# Helix Substitutions in a Minibinder Against an *Alkaliphilus* PrcB Family Protein

The target is a protease complex subunit PrcB family protein from *Alkaliphilus*, and the binder is a 94-residue minibinder.

Target sequence: MNILLDSSNEIMEDVSFQVLKLSDNKIKIMVHWNQTPSTGYKIKIEEVKFEENKIKVLYKKYKPREDSINCQVISRPVDIWEGMVEGEYDEYYVALVDQ

Starting design, the first template: SEIKEILEEFEEAVKKFVPDIDSEDLEQQVEVYAWFIILIDNDKAIEILKEAVEKIKEEASKAKSYEEREKVVYERINESLDKLFKLLDEEQKQ

Folding the sequences together gives this model.
């Protein structure tokens, strides 16, 4: 396996991603939620699926609990996944899937 | 190394001023900075992190409440991330 390319149209206003190649068959994927109004918001990668040369990153956004106390600063929640690349494609395409 | 030292200094500063921070959240933030240092020109990313740490230490030490300290820490972290994302975007358009 070689280079991992391409973003599906990154949503700069909501959620975007970055990929880091660790070795020939290991990668890290970071998803980040662009600018939330306070602390307490979370984003989690629920599953990463390999479908041929497509990497589906299934993520879920969590709002703070209604009764929690959060700092009122703009924040950027993130989550990171590390795993083995499945398949033997020269290029992969990433798709973010909101759960 | 210089990278390890600045990441440790960041973690120590945050623990000092926001001692009840979730340890997994702090570890994740450290990993995010390490990620940017790897993806970007290390010197530029390191300088942004150093500046954020210096501002945290200066401003949080002057805060008069836990709420003010927490706000300062998160504001400097978010500011640094804005700068890092802008740098990454500029390099990817090369």
């Amino acid at each position: 396996m070689n280079i991992l390319l391409d973003s599906s149209n990154e949503i700069m206003e909501d959620v975007s991603f970055q990929v880091l190649k660790l070795s020939d068959n290991k990668i890290k994927i970071m998803v980040h939620w662009n600018q939330t109004p306070s602390t307490g918001y979370k984003i989690k990668i629920e599953e990463v699926k390999f479908e041929e040369n497509k990497i589906k990153v299934l993520y879920k956004k969590y709002k703070p609990r209604e009764d929690s106390i959060n700092c009122q600063v703009i924040s950027r929640p993130v989550d990171i996944w590390e795993g083995m690349v499945e398949g033997e494609y020269d290029e992969y395409y990433v798709a973010l899937v909101d759960q | 190394s210089e990278i390890k030292e600045i990441l440790e200094e960041f973690e120590e500063a945050v623990k000092k001023f926001v001692p009840d921070i979730d340890s997994e959240d702090l570890e994740q933030q450290v990993e995010v900075y390490a990620w940017f240092i790897i993806l970007i020109d290390n010197d530029k990313a390191i300088e942004i992190l150093k500046e954020a740490v210096e501002k945290i230490k200066e401003e949080a030490s002057k805060a008069k409440s836990y709420e003010e300290r927490e706000k300062v820490v998160y504001e400097r972290i978010n500011e640094s991330l804005d700068k890092l994302f802008k740098l990454l975007d500029e390099e990817q358009k090369q």

Every structure and every binding outcome described here is a computer prediction; none comes from a laboratory assay.

## K57->E/D82->N

The first candidate carries two substitutions. K57, on the binder's helix 3, has no steady contact with the target. D82, on helix 4, forms a salt bridge with target R76. The sequence containing K57->E/D82->N is predicted to bind the target with unchanged tightness, so the template stays as it was. E57 still makes no steady contact, while N82 exchanges the salt bridge for a hydrogen bond to R76. Asparagine is neutral but polar, which probably lets it keep a link to the arginine without the charge pairing.

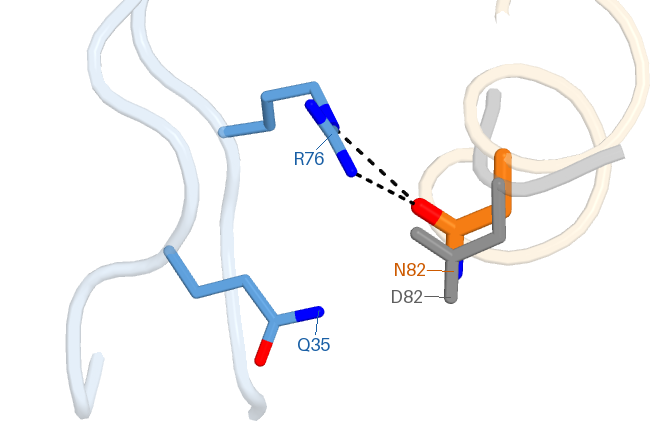
Binder substitution D82->N beside target residues Q35 and R76, with the old side chain in gray, the new one in orange and the target in blue. In every panel, a dashed line is a polar contact in that particular model; the text goes by what most predictions agree on, which may be fewer bonds.

## Q28->M

Q28 sits on helix 2 of the binder. Its side chain hydrogen-bonds to the backbone of target V78 and to D79, and also rests against V78. The computed affinity flag for Q28->M reads flat, and the template is retained. M28 gives up both hydrogen bonds but lies against target V78 and I80. A plausible reading is that added nonpolar contact offsets the lost polar ones.

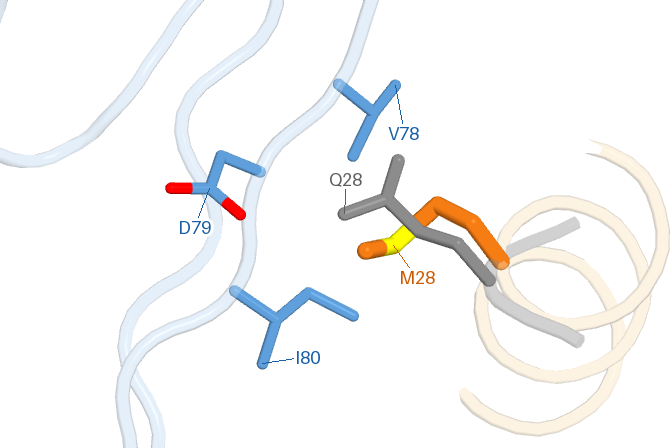
Binder substitution Q28->M beside target residues V78, D79 and I80.

## V32->W/F85->R

V32, on helix 2, touches target M30 and V78. F85, on helix 4, lies against target H32 and R76. Our model estimates that V32->W/F85->R does not change binding, and neither substitution is kept. W32 spreads over M30, H32, R76 and V78, whereas R85 only grazes H32. The larger aromatic surface at 32 may compensate for what is lost at 85, where an arginine brings positive charge near the target's own R76. The two effects cannot be separated here.

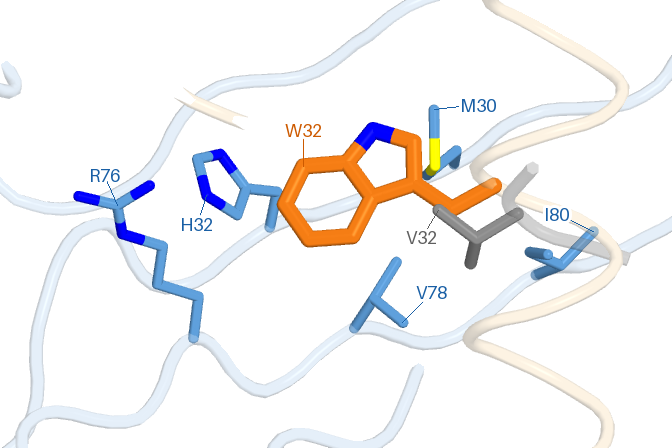
Binder substitution V32->W beside target residues M30, H32, R76, V78 and I80.

## E70->D/D89->S

Both positions are on helix 4. E70 makes contact with target C71, while D89 has no steady partner on the target. The binder bearing E70->D/D89->S is predicted to perform like the template, which remains in place. D70 has only a marginal contact with C71, S89 still has none, and the neighboring binder residue Y74 loses its contact with target V73. Aspartate keeps the charge of glutamate on a shorter side chain, which likely explains the weaker reach; the modelled result suggests that little depended on it.

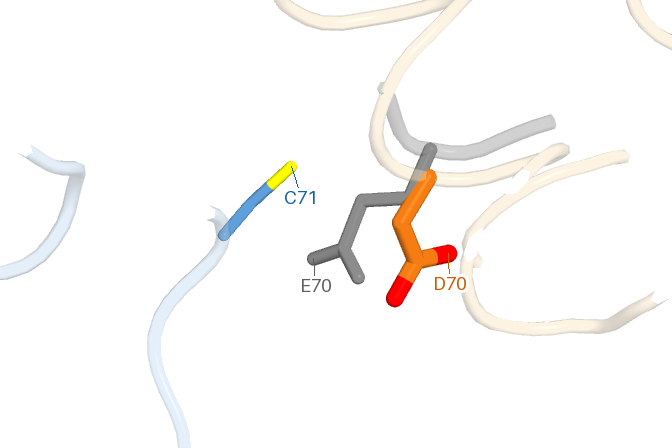
Binder substitution E70->D beside target residue C71.

## I38->E/K71->V

I38, on helix 2, contacts target L20. K71, on helix 4, lies against target V73. I38->E/K71->V in the binder is expected to leave affinity for the target intact, and the template does not change. E38 forms a salt bridge with target K28, but binder E31 loses its own salt bridge with that lysine, and W35 loses contact with V19 and I29. V71 still touches V73. One acidic residue seems simply to replace another as the partner of K28, which would fit a result with no net gain.

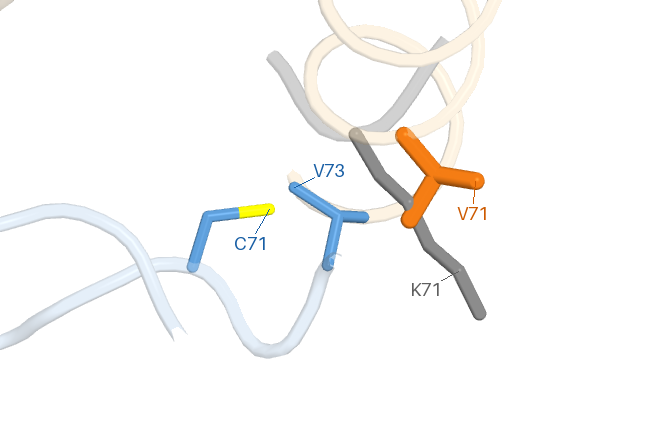
Binder substitution K71->V beside target residues C71 and V73.

## L88->D/Q92->H

These two residues lie near the end of helix 4, and each has only a slight contact with target Q18. The sequence containing L88->D/Q92->H is predicted to bind the target as tightly as the template, and no more so; neither change is carried forward. D88 hydrogen-bonds to Q18, and H92 has no steady contact. Elsewhere, binder F85 gains contact with Q18 as I38 loses L20. Aspartate's polarity suits a glutamine, but the new bond probably adds little at a spot that was lightly used.

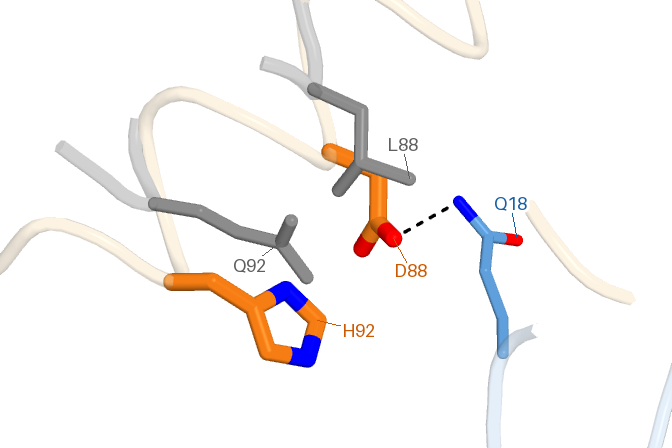
Binder substitutions L88->D and Q92->H beside target residue Q18.

## D82->N/F85->S

D82->N returns, now paired with a different change on helix 4. In the template, D82 forms its salt bridge with target R76, and F85 lies against H32 and R76. The affinity flag computed for D82->N/F85->S points down, so the template is kept. N82 now has only fleeting contact with N34 and R76, and S85 hydrogen-bonds to R76 but no longer covers H32. Serine is small and polar, so the loss of phenylalanine's nonpolar surface is a likely contributor, though the pair was not tested apart.

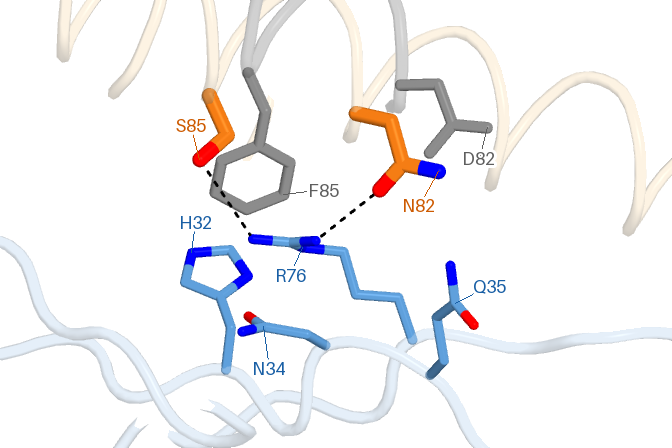
Binder substitutions F85->S and D82->N beside target residues H32, N34, Q35 and R76.

## N78->E/L81->K

N78 and L81 are one turn apart on helix 4. N78 lightly brushes target I74, S75 and R76, while L81 rests against R76. Our model estimates that N78->E/L81->K boosts binding by a large margin, and both substitutions enter the template. E78 contacts V73 and S75, and its side chain hydrogen-bonds to the backbone of R76. K81 also hydrogen-bonds to that backbone while keeping its contact with R76. Longer polar side chains probably suit this exposed loop of the target, although the share owed to each is unknown.

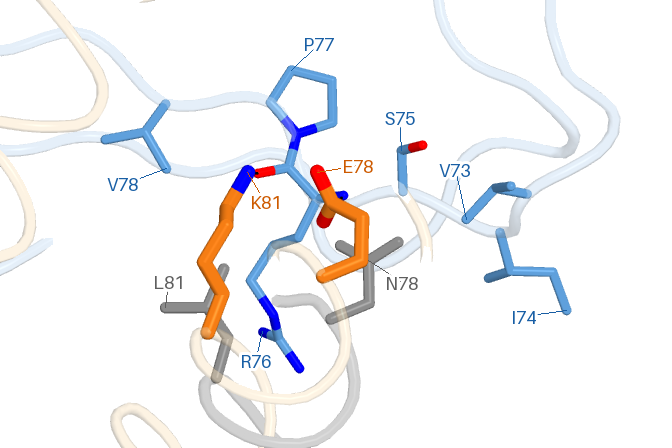
Binder substitutions N78->E and L81->K beside target residues V73, I74, S75, R76, P77 and V78.

## Y74->L/E78->F

On helix 4 of the new template, Y74 touches target T39, C71 and V73, and E78 holds the loop contacts just described. The binder bearing Y74->L/E78->F is predicted to fall far short of the template, which is retained. L74 keeps C71 and V73 but loses T39. F78 lies against Q35, I74 and S75 without the hydrogen bond to R76, and K81 loses its contact with R76's side chain. Phenylalanine cannot supply a polar partner, a probable part of the loss, but the blame cannot be divided between the two positions.

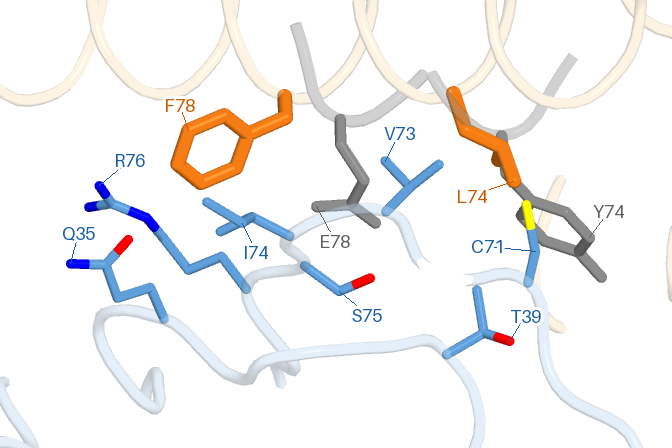
Binder substitutions E78->F and Y74->L beside target residues Q35, T39, C71, V73, I74, S75 and R76.

## W35->F

W35, on helix 2, covers target Q18, L20, K28, I29, M30 and I80. W35->F in the binder is expected to raise affinity for the target, and F35 joins the template. The new ring keeps all of those contacts except I29, and binder I38 regains L20. The contact changes are too small to explain the gain firmly; perhaps a smaller aromatic ring simply fits this largely nonpolar patch with less crowding. As the only change made, the substitution accounts for the predicted improvement.

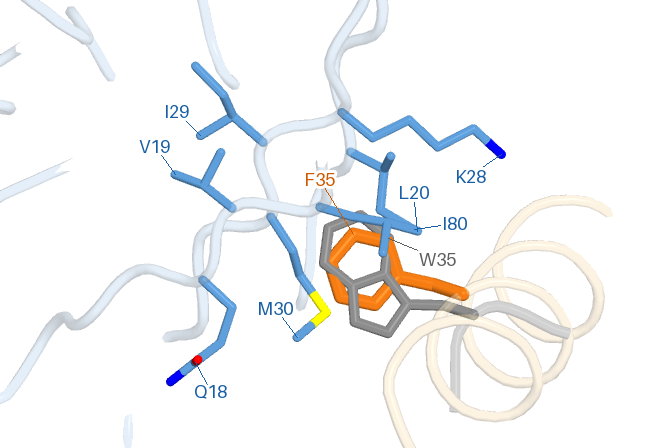
Binder substitution W35->F beside target residues Q18, V19, L20, K28, I29, M30 and I80.

## E78->Y/F85->L

E78 on helix 4 touches target V73 and S75 and hydrogen-bonds to the backbone of R76. F85 lies against target M30 and H32. The sequence containing E78->Y/F85->L is predicted to bind the target with unchanged tightness, and the template stands. Y78 contacts I74, S75 and R76, and L85 contacts R76, while binder D82 loses its salt bridge with R76. Tyrosine's broad aromatic surface may make up for the missing hydrogen bond.

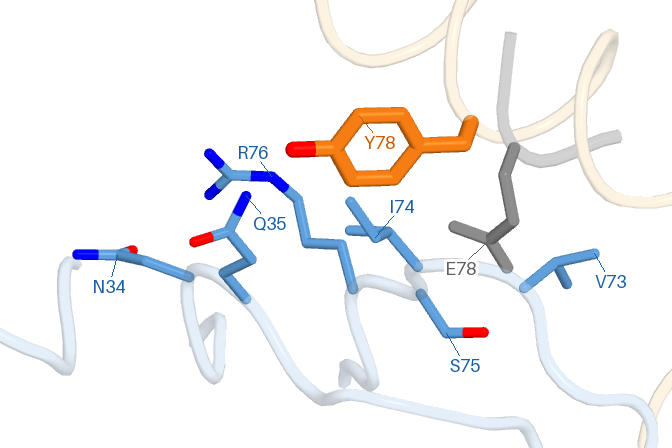
Binder substitution E78->Y beside target residues N34, Q35, V73, I74, S75 and R76.

## E75->A/E78->V

E75, on helix 4, lies against target V73, next to the contacts of E78 with V73, S75 and the R76 backbone. The computed affinity flag for E75->A/E78->V points steeply down, leaving the template unchanged. A75 hardly meets V73, V78 reaches only S75, and K81 loses its contact with R76's side chain. Both replacements are short and nonpolar, so they probably offer this loop too little surface and no hydrogen bond.

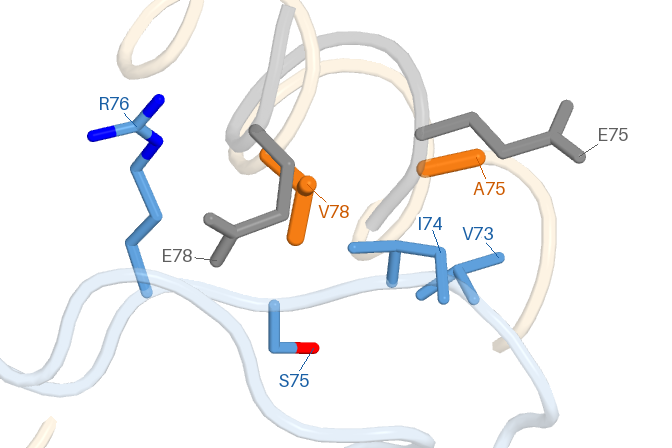
Binder substitutions E78->V and E75->A beside target residues V73, I74, S75 and R76.

## F35->R

F35, at the center of helix 2's contacts, covers target Q18, L20, K28, M30 and I80. Our model estimates that F35->R diminishes binding severely, and F35 stays. R35 keeps contact only with K28, a residue of like charge. Electrostatic repulsion, together with the loss of nonpolar contact, is the likely cause, and with no other change present the effect belongs to this position.

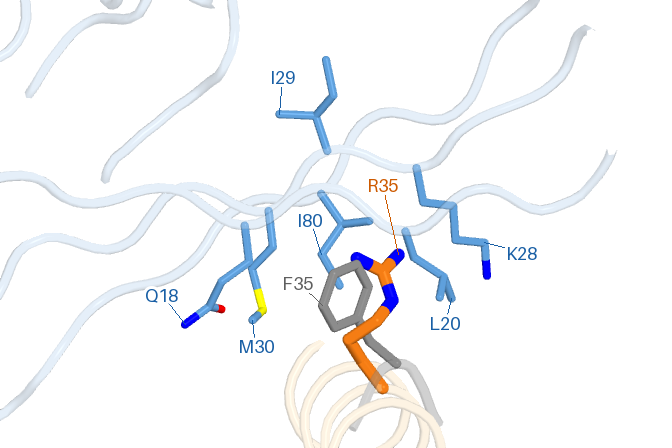
Binder substitution F35->R beside target residues Q18, L20, K28, I29, M30 and I80.

## F35->A/E78->H

This candidate changes F35 on helix 2 and E78 on helix 4, with the same template contacts as before. The binder bearing F35->A/E78->H is predicted to underperform the template by a wide margin and is set aside. A35 touches only target M30, and H78 touches only I74. Alanine's small side chain probably leaves much of the nonpolar patch uncovered, but the histidine may also contribute to the loss.

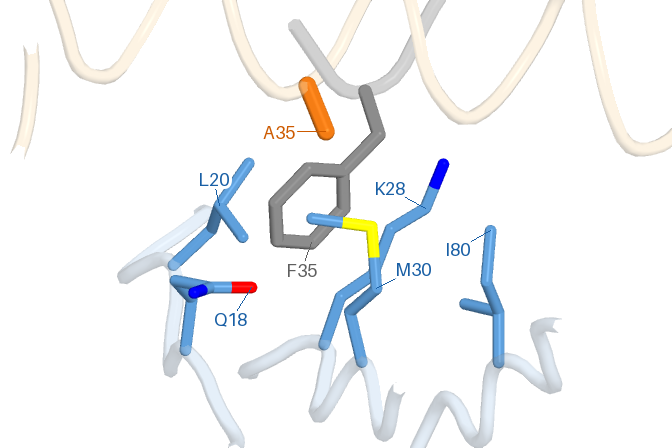
Binder substitution F35->A beside target residues Q18, L20, K28, M30 and I80.

## F36->L/D82->N

F36, on helix 2, contacts target M30. D82, on helix 4, touches R76 and forms a salt bridge with it. F36->L/D82->N in the binder is expected to raise affinity for the target, and both substitutions enter the template. L36 still contacts M30, and N82 hydrogen-bonds to R76. Elsewhere, binder E31 regains its salt bridge with K28 and its contact with I80, and V32 regains M30. These recovered contacts may account for the gain, but which substitution brings them about is unclear.

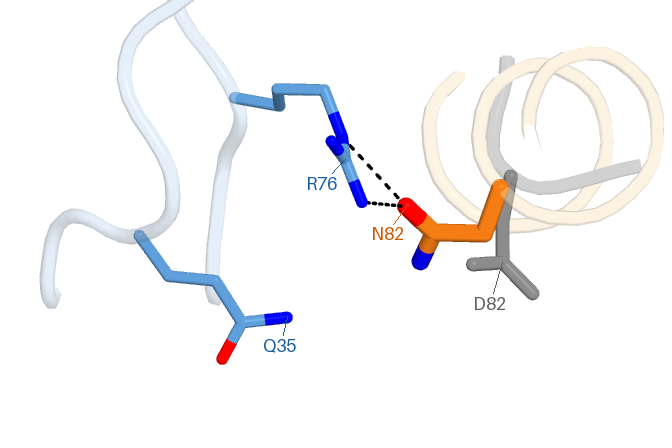
Binder substitution D82->N beside target residues Q35 and R76.

## E75->Y/E78->D

E75 lies against target V73, and E78 contacts V73 and S75 and hydrogen-bonds to the backbone of R76. The sequence containing E75->Y/E78->D is predicted to bind the target far more loosely, so the template is not altered. Y75 finds no steady contact, D78 only skims S75, and the neighboring Y74 loses T39 and V73. Aspartate has glutamate's charge but a shorter side chain, which probably costs it the reach to R76.

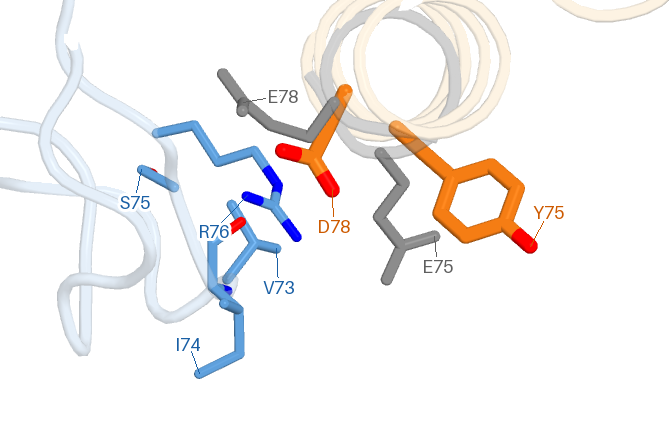
Binder substitutions E78->D and E75->Y beside target residues V73, I74, S75 and R76.

## The best design

The overall best is the template carrying N78->E, L81->K, W35->F, F36->L and D82->N. It is predicted to bind far more tightly than the starting design.

Final design: SEIKEILEEFEEAVKKFVPDIDSEDLEQQVEVYAFLIILIDNDKAIEILKEAVEKIKEEASKAKSYEEREKVVYERIEESKNKLFKLLDEEQKQ

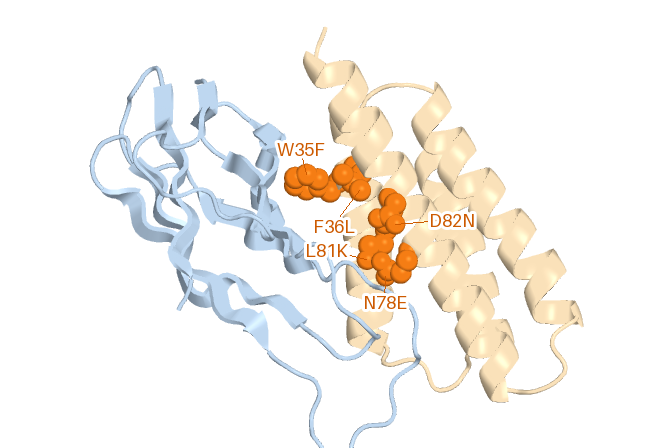
The whole final complex, with the target in pale blue, the binder in pale orange and the side chains that differ from the starting design as orange spheres.

## What this target wants from a binder

The predictions favor two helices working together. On helix 2, position 35 matters most clearly: it wants an aromatic side chain over target L20, M30 and I80, with phenylalanine preferred to tryptophan. Arginine there is strongly disfavored, and alanine appears so, though it was tried only alongside a change at 78. Around it, nonpolar residues at 32, 36 and 38 and an acidic E31 facing target K28 complete the modelled surface. Positions 28, 32 and 38 tolerate some change.

On helix 4, position 78 faces the target loop from V73 to R76. Glutamate is the best choice seen, with length and polarity to reach the R76 backbone. Tyrosine holds its own in one pairing, while phenylalanine, valine, histidine and aspartate all appear in much weaker candidates, always with a second change. K81 supports the same loop, but its own value is not isolated. Keeping E75 and Y74 is prudent, since replacements there appear only in failing pairs.

At 82, asparagine can replace aspartate beside R76, though its results vary with its partner. At 85, a sizable nonpolar side chain looks safer than serine. The main things to avoid are positive charge near K28 and short side chains where the helices must cover the target.